Interviewer: The target is an exosome protein from Euryarchaeota, possibly a single domain of it.

Target sequence: MNPFGIAWIQIETFSHATEDIEKVKSLLSKFFSFEVTYNINKTYGHFGNEINIVTVELSRNKEIKDFISNFISIIDKAHVLETLERRLDEDGILFVRMNKERVYNDDFTIDDNGDILISMKFVTYPKSREKVIENGKLLFSN

Starting nanobody: QVQLVESGGGLVQAGGSLRLSCAASGSSLRRRMMGWYRQAPGKQRELVAAILTEDGTGYADSVKGRFTLSRDNAKNTVYLQMNSLKPEDTAVYYCNVIGHSGYWGQGTQVTVSS

Predicted structure:
């Protein structure tokens, strides 16, 4: 297990028919210092408009460690700390949202109405919400 | 751990309808992109319908116009209304968060006879 007690990280977003999928991949690549696999699911909205769902899942300890090092350096840690318990669900999953257009312009401001969702699964043995919260505080206190 | 329970499957004649339900035992469905997947014997599991947070719904080309997703956040439940069913819709249907490669439930069998 990595030193953060994180089992996986997922990043997800989508593109509408007018958005270039390669632009979406490019903005997501800013979260990674390594190559990732982009899972792309082509779907169609109610009126036939194309919507591409783009996800990345990290489950290897080295990838999780490298992602976290970068993530901590770019986000507003104080904001995450102040809102930590509300961002952690009952399953130990931490949620942070950001805006695609802002990220494209190297602005990683947290936007709870944003169209990028970053999810991280914290685990403890035995399962403990208090320990999960403690681990989250440690992660974002540096 | 959030558990997702699929229900509503069954045997139906071609042209018929079924409504699938996905109930969560936790409170987090409204935060995530959720989807219905299906897996026919010998095939890979495929995404057929997705709820894209607050921005709407998406469907696989093979089911658009026939399947309709909805979400009831108060009940932590996602529904899939399947109309004009075809034999090729026969599969086990699963719900899950999109992009998750972990645990899958038992699903609900949909069988469409000709």
């Amino acid at each position: 297990m990595n030193p953060f007690g994180i089992a996986w990280i997922q990043i997800e977003t989508f593109s509408h028919a007018t958005e270039d999928i390669e632009k979406v991949k490019s903005l997501l690549s800013k979260f990674f210092s390594f190559e990732v696999t982009y899972n792309i699911n082509k779907t169609y909205g109610h009126f036939g408009n194309e919507i591409n769902i783009v996800t990345v899942e990290l489950s290897r300890n080295k990838e999780i460690k490298d992602f976290i090092s970068n993530f901590i350096s770019i986000i507003d840690k104080a904001h995450v700390l102040e809102t930590l318990e509300r961002r952690l669900d009952e399953d130990g999953i931490l949620f942070v949202r950001m805006n695609k257009e802002r990220v494209y312009n190297d602005d990683f401001t947290i936007d709870d109405n944003g169209d990028i969702l970053i999810s991280m699964k914290f685990v403890t043995y035995p399962k403990s919400r208090e320990k999960v919260i403690e681990n989250g505080k440690l992660l974002f206190s540096n | 751990q959030v558990q997702l329970v699929e229900s509503g499957g069954g045997l139906v004649q071609a042209g018929g309808s079924l409504r699938l339900s996905c109930a969560a035992s936790g409170s987090s469905l409204r935060r995530r992109m959720m989807g219905w997947y299906r897996q026919a014997p010998g095939k890979q599991r495929e995404l057929v319908a997705a709820i894209l947070t607050e921005d709407g719904t998406g469907y696989a080309d093979s089911v658009k116009g026939r399947f309709t997703l909805s979400r009831d956040n108060a009940k932590n439940t996602v529904y899939l209304q399947m109309n004009s069913l075809k034999p090729e819709d026969t599969a086990v249907y699963y719900c899950n968060v999109i992009g998750h490669s972990g645990y899958w439930g038992q699903g609900t069998q949909v069988t469409v006879s000709s």

Designer: All structures and changes in binding described here are computed, and none is measured.

Interviewer: Numbering sequentially along each chain, the first step pairs Leu52→Phe in the nanobody's CDR2 with Ser101→Leu in CDR3. What happens?

Designer: A large predicted loss, so neither is kept. Leu52 sits against the target's Phe14, Ile51 and Ile53, and Ser101 hydrogen-bonds to target Glu57. The mutant cannot be placed reliably on the target. A ring may crowd the first site and leucine's side chain cannot hydrogen-bond at the second, but the effects can't be separated.

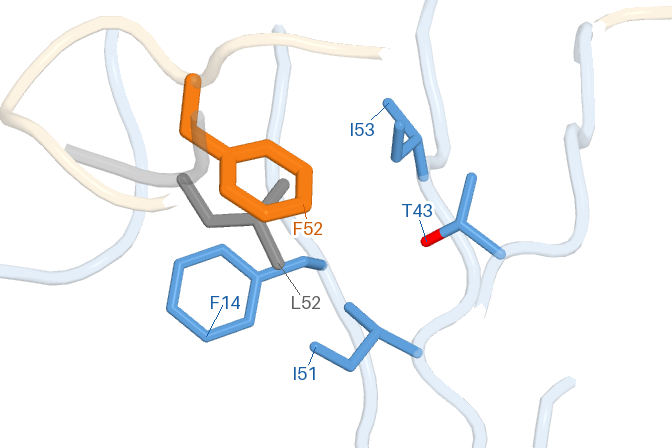
Leu52→Phe beside target Phe14, Thr43, Ile51 and Ile53, with the old side chain gray, the new one orange and target residues blue. These views use one predicted model apiece and draw its polar contacts as dashes; the discussion ignores those that don't recur across predictions.

Interviewer: What about Ser28→Ile in CDR1?

Designer: That gives a better predicted binder, which becomes the running best. Serine only grazes target Glu90, and isoleucine makes no lasting contact. Nearby, however, binder Ser27 now rests against target Asp89, while binder Arg32 gains a hydrogen bond to target Gln10 and a salt bridge to Glu12. The branched side chain may help indirectly by shaping the loop.

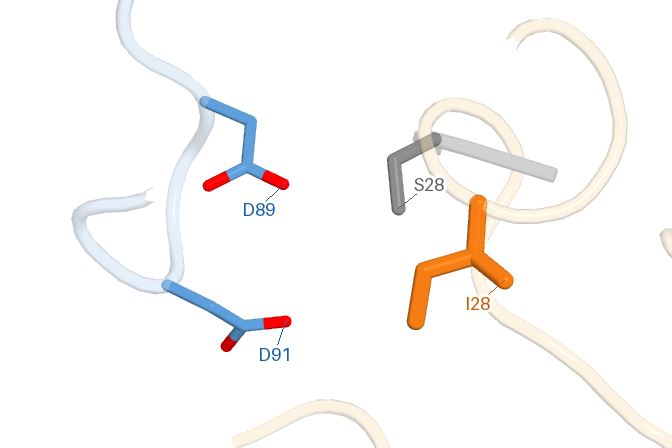
Ser28→Ile with target Asp89 and Asp91.

Interviewer: With Ile28 in place, how does Leu52→Asp fare?

Designer: It underperforms badly in silico. Of leucine's partners on the target, aspartate keeps Phe14 but loses Ile51 and Ile53. Binder Arg32 also loses its salt bridge, and binder Met33 its backbone hydrogen bond to target Glu12 and its contact with Thr13. A short, charged side chain probably suits this hydrophobic patch poorly, and Leu52 stays.

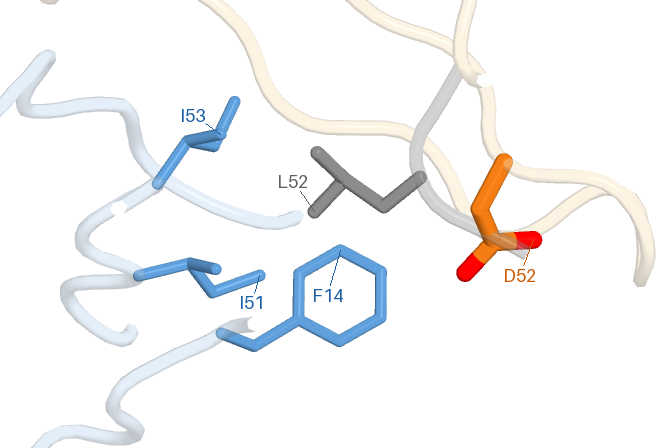
Leu52→Asp with target Phe14, Ile51 and Ile53.

Interviewer: And Ser27→Tyr together with Ile28→Phe?

Designer: The predicted loss is large, and both are dropped. Ser27 lies against target Asp89 and hydrogen-bonds to it, while Ile28 has no stable partner. With both aromatics, the model finds no convincing arrangement of the complex. The rings may crowd or reshape CDR1, though either could be responsible.

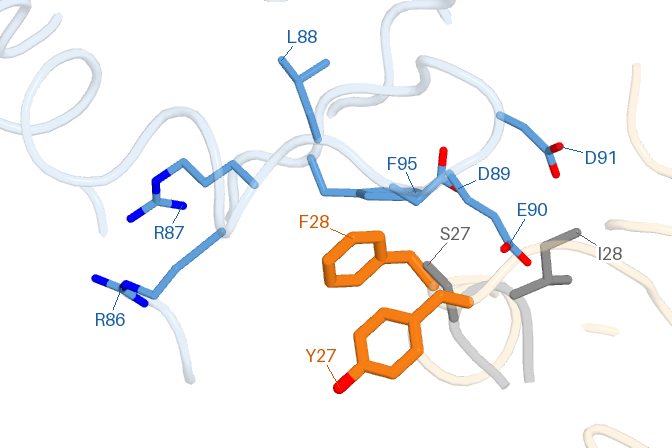
Ser27→Tyr and Ile28→Phe with target Arg86 through Asp91 and Phe95.

Interviewer: What does Gly56→Leu do in CDR2?

Designer: It brings a predicted gain and joins Ile28 in the running best. Glycine has no consistent contact, whereas leucine reaches the target's Phe14 and Ile51. These are residues that binder Leu52 already touches, so the new side chain probably buries more of the same hydrophobic patch.

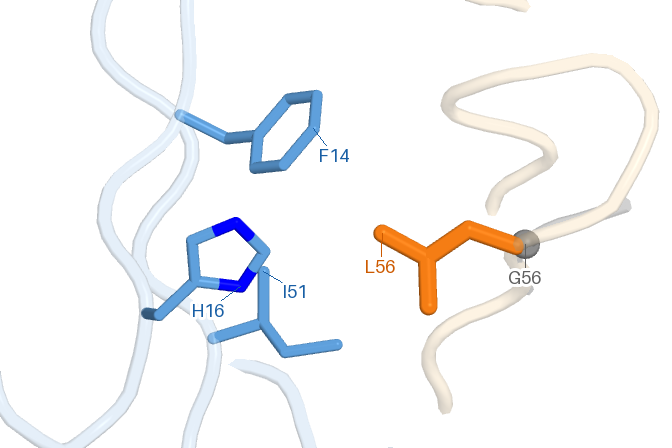
Gly56→Leu with target Phe14, His16 and Ile51.

Interviewer: How about Gly99→Asn in CDR3?

Designer: The result is a poorer predicted binder, so glycine stays. It only brushes target Gln10, Asn39, Thr55 and Glu57. Asparagine presses against Asn39 and Thr55 and hydrogen-bonds to Asn41 and Thr55. Elsewhere, binder Met33 trades target Ile53 for Phe14, binder Leu52 loses Phe14, and binder Ser27 stops packing against Asp89. The new hydrogen bonds may not repay that disturbance.

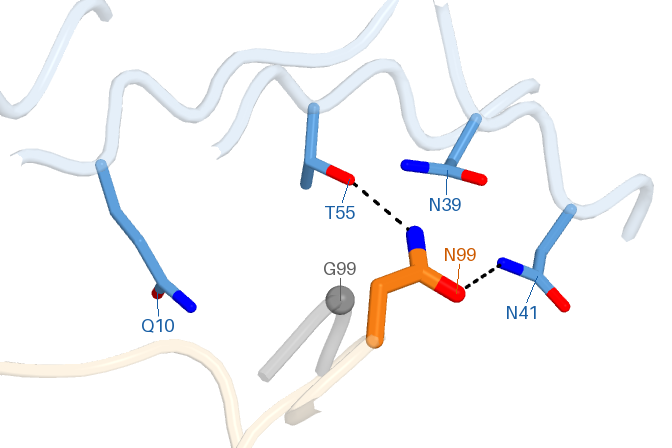
Gly99→Asn with target Gln10, Asn39, Asn41 and Thr55.

Interviewer: What comes of His100→Met with Tyr103→Leu, both in CDR3?

Designer: Predicted binding is about unchanged, and the pair is not adopted. Methionine keeps histidine's contact with target Trp8 but not its hydrogen bond to Gln10. Tyr103 only skims target Trp8 and Ile93, and leucine has no regular partner. Unless the effects cancel, neither that hydrogen bond nor the tyrosine ring contributes much.

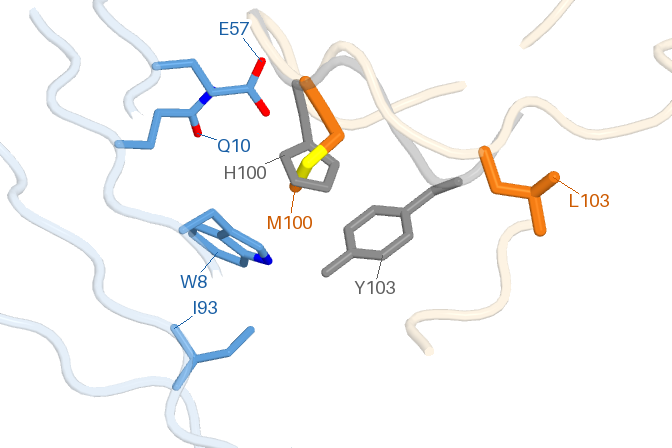
His100→Met and Tyr103→Leu with target Trp8, Gln10, Glu57 and Ile93.

Interviewer: Back in CDR1, what about Met33→Val?

Designer: It underperforms in silico and is set aside. Methionine lies against target Glu12 and Ile53, with a backbone hydrogen bond to Glu12. Valine touches Glu12 and Phe14 but loses Ile53 and that bond. Binder Arg32 also loses its salt bridge, although binder Arg31 gains a hydrogen bond to the backbone of target Arg87. Methionine's reach and flexibility seem to fit better.

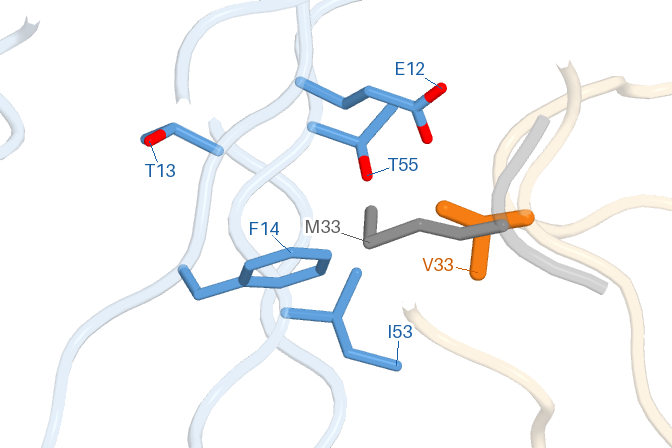
Met33→Val with target Glu12, Thr13, Phe14, Ile53 and Thr55.

Interviewer: What is the effect of Leu56→Asn?

Designer: A predicted loss, which leaves leucine in place. Asparagine is similar in size but polar, and it does not hold leucine's contacts with target Phe14 and Ile51. With glycine also doing less well, this suggests that the position rewards hydrophobic surface and that simply having a side chain is not enough.

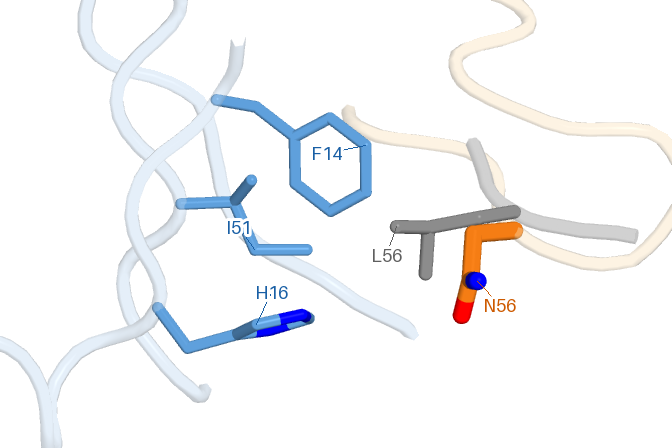
Leu56→Asn with target Phe14, His16 and Ile51.

Interviewer: And Arg32→His?

Designer: The two come out about level in silico, so arginine stays. It hydrogen-bonds to target Gln10, forms a salt bridge with Glu12 and lies against Phe95. Histidine keeps Phe95, and both touches and hydrogen-bonds to Glu12, while binder Arg31 loses its bond to the backbone of target Arg86. A full positive charge appears dispensable when a polar ring can stand in.

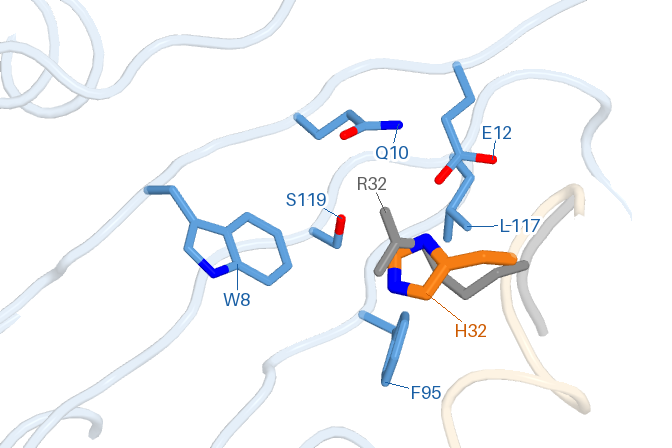
Arg32→His with target Trp8, Gln10, Glu12, Phe95, Leu117 and Ser119.

Interviewer: How does Val97→Asp in CDR3 turn out?

Designer: It makes a poorer predicted binder and is discarded. Valine has only a glancing contact with target Gln10, and aspartate has none that persists. Binder Met33 gains target Phe14 and Leu117, but binder Arg32 loses its links to Gln10 and Glu12, and binder Ser27 its packing against Asp89. A negative charge near target Glu12 may unsettle this polar network.

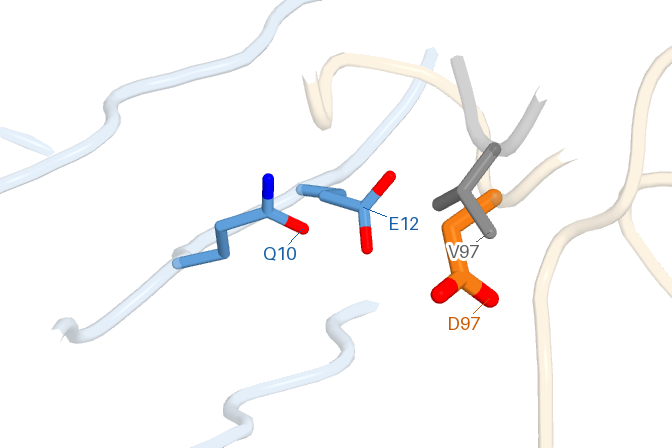
Val97→Asp with target Gln10 and Glu12.

Interviewer: What about Arg31→Phe in CDR1?

Designer: The model predicts a loss, so Arg31 remains. Phenylalanine preserves the contact with target Phe95 and the backbone hydrogen bond to Arg97, and adds contact with Asp89. It cannot make arginine's bond to the backbone of target Arg86. Binder Ser27 shifts from target Asp89 to Glu90, and binder Arg32 loses Gln10. Despite a new backbone bond from binder Val2 to target Asp91, the rearranged interface seems less favorable.

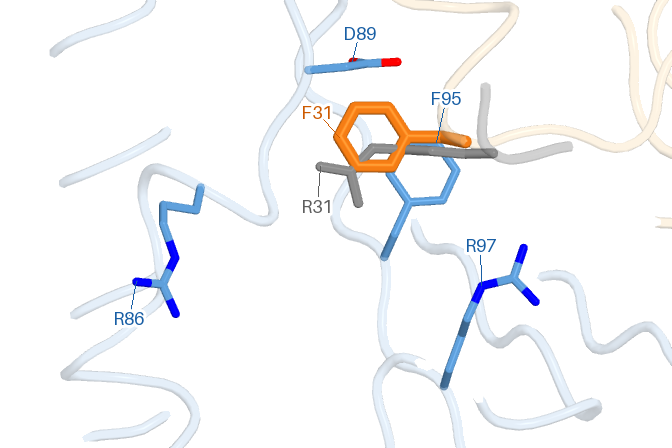
Arg31→Phe with target Arg86, Asp89, Phe95 and Arg97.

Interviewer: How does Ser101→Lys compare?

Designer: It underperforms in silico, and serine is retained. Serine hydrogen-bonds to target Glu57 through both backbone and side chain. Lysine merely lies against Glu57, forming no salt bridge despite the opposite charge. The binder also loses contacts from Arg32 to target Glu12, Ile98 to Ile53 and His100 to Trp8. Hydrogen-bond geometry probably matters more here than charge.

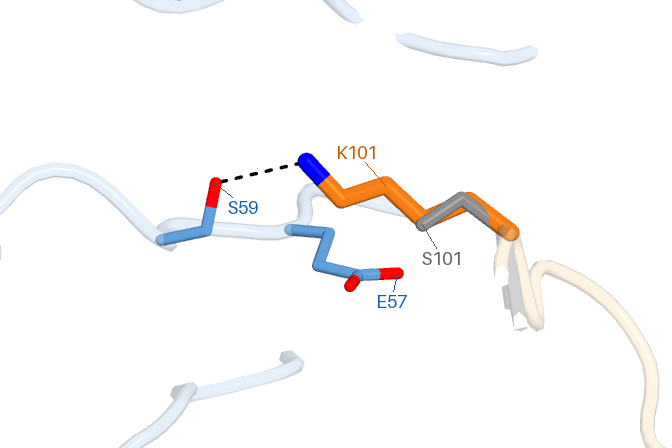
Ser101→Lys with target Glu57 and Ser59.

Interviewer: And Tyr59→Asn in CDR2?

Designer: That is a predicted loss, and tyrosine stays. The backbone-to-backbone hydrogen bond with target Tyr44 survives, and the only contact lost is between binder His100 and target Trp8, in another loop. The local contacts don't explain this result.

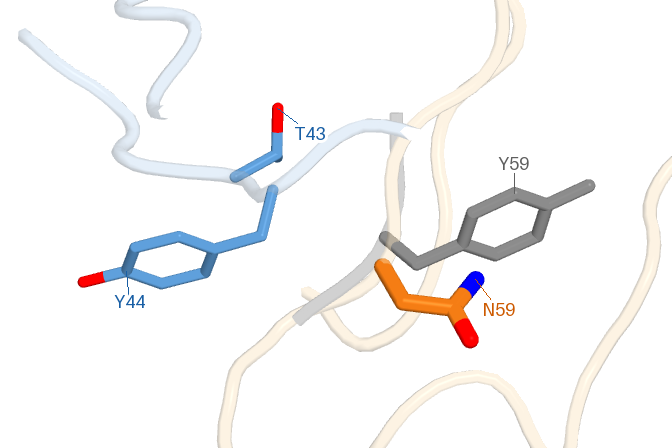
Tyr59→Asn with target Thr43 and Tyr44.

Interviewer: What happens with Leu52→Met?

Designer: There is no appreciable predicted change, so the running best keeps leucine. Methionine covers the same target residues, Phe14, Ile51 and Ile53. The patch seems to accept another flexible hydrophobic side chain of similar size.

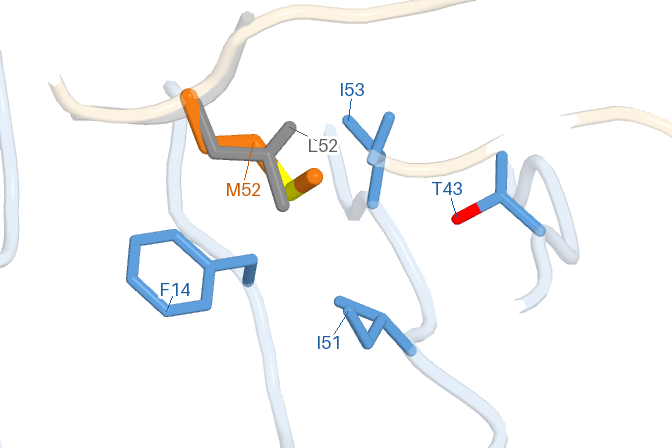
Leu52→Met with target Phe14, Thr43, Ile51 and Ile53.

Interviewer: And Leu52→Trp?

Designer: This one is a poorer predicted binder and is not kept. Tryptophan still touches target Phe14, Ile51 and Ile53, but its neighbors lose out: binder Thr53 comes away from Phe14, and binder Leu56 from Ile51. The bulky ring probably keeps the rest of CDR2 from settling onto the patch.

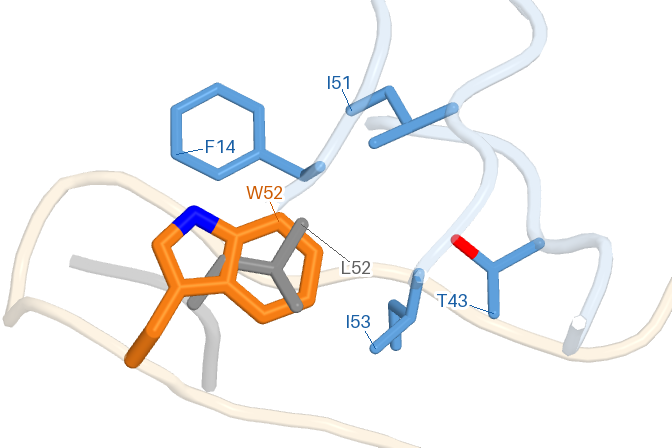
Leu52→Trp with target Phe14, Thr43, Ile51 and Ile53.

Interviewer: What about Leu52→Ile combined with Gly99→Trp?

Designer: The pair outperforms the running best in silico, and both are carried forward. Isoleucine keeps leucine's partners, while tryptophan lies against target Trp8, Gln10 and Glu57, where glycine offers almost nothing. Binder His100 moves from target Trp8 to Asn39 and gains a backbone hydrogen bond to Glu57, and binder Met33 picks up Phe14. Binder Arg32 loses its salt bridge, and binder Ile98 its contact with target Ile53. The ring's broad surface is a plausible contributor, but neither mutation appears alone, so the credit can't be assigned.

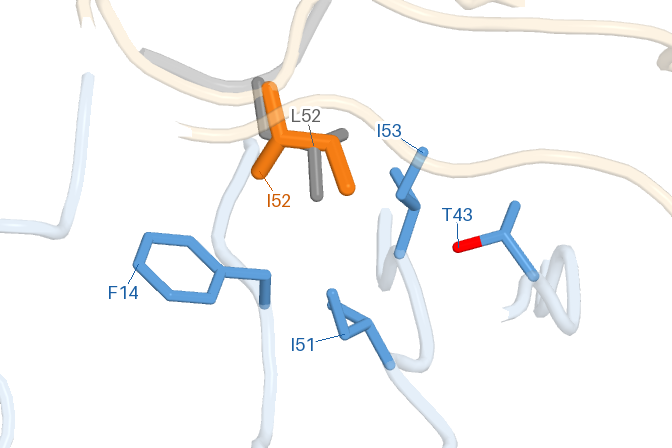
Leu52→Ile with target Phe14, Thr43, Ile51 and Ile53.

Interviewer: How does Ser101→Asn do on that background?

Designer: Predicted binding holds about steady, and serine stays. Asparagine reproduces the backbone and side-chain hydrogen bonds to target Glu57. Alongside the lysine result, this suggests that a short polar side chain suits the position.

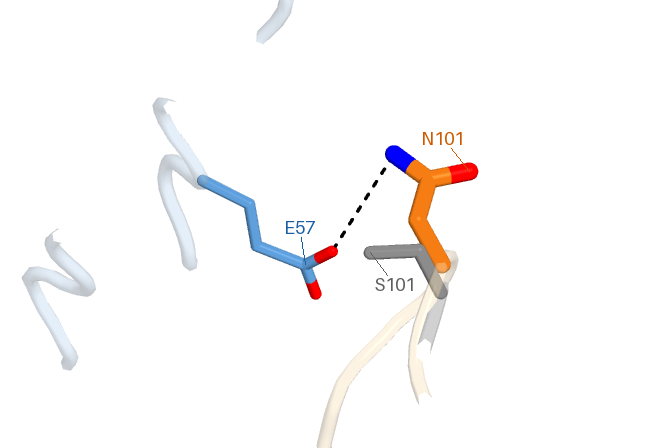
Ser101→Asn with target Glu57.

Interviewer: Which design is best overall?

Designer: The one carrying Ser28→Ile, Leu52→Ile, Gly56→Leu and Gly99→Trp. It is a far better predicted binder than the start, with a confidently modelled interface.

Its sequence: QVQLVESGGGLVQAGGSLRLSCAASGSILRRRMMGWYRQAPGKQRELVAAIITEDLTGYADSVKGRFTLSRDNAKNTVYLQMNSLKPEDTAVYYCNVIWHSGYWGQGTQVTVSS

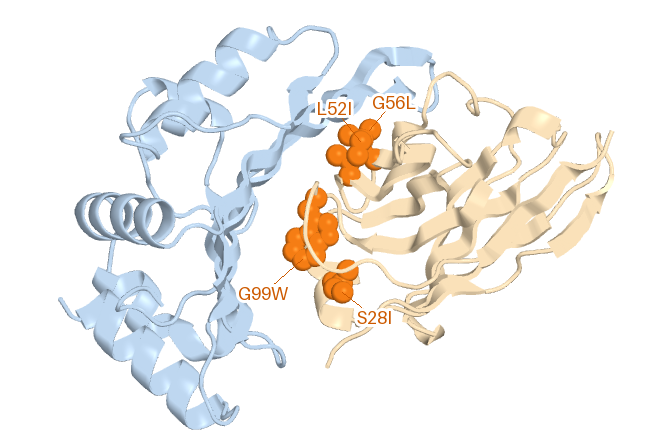
The whole final complex, with the target pale blue, the binder pale orange and the side chains that differ from the start as orange spheres.

Interviewer: So what does this target want from a binder?

Designer: The predictions favor medium-sized hydrophobic side chains over the target's Phe14, Ile51 and Ile53. That means leucine, methionine or isoleucine at binder position 52, leucine at 56, and methionine at 33 reaching in from CDR1.

In CDR1 they also favor Ser27 against target Asp89, and Ile28, apparently for loop shape. Binder Arg31 and either arginine or histidine at 32 combine contact with target Phe95 with hydrogen bonding. In CDR3, they favor tryptophan at 99 against target Trp8, Gln10 and Glu57, at least alongside Ile52, and serine or asparagine at 101 bonding to Glu57. Backbone hydrogen bonds from binder Tyr59 to target Tyr44 and from binder Ile98 to Gln10 persist, as do framework contacts from Leu47 to target Asn41 and from Asp61 and Lys64 to Tyr44.

The predictions argue against aspartate at binder positions 52 or 97, tryptophan at 52, asparagine at 56, 59 or 99, phenylalanine at 31, valine at 33 and lysine at 101. They also disfavor paired aromatics at 27 and 28, and Phe52 together with Leu101. Throughout, a new contact is best weighed against what it displaces elsewhere in the interface.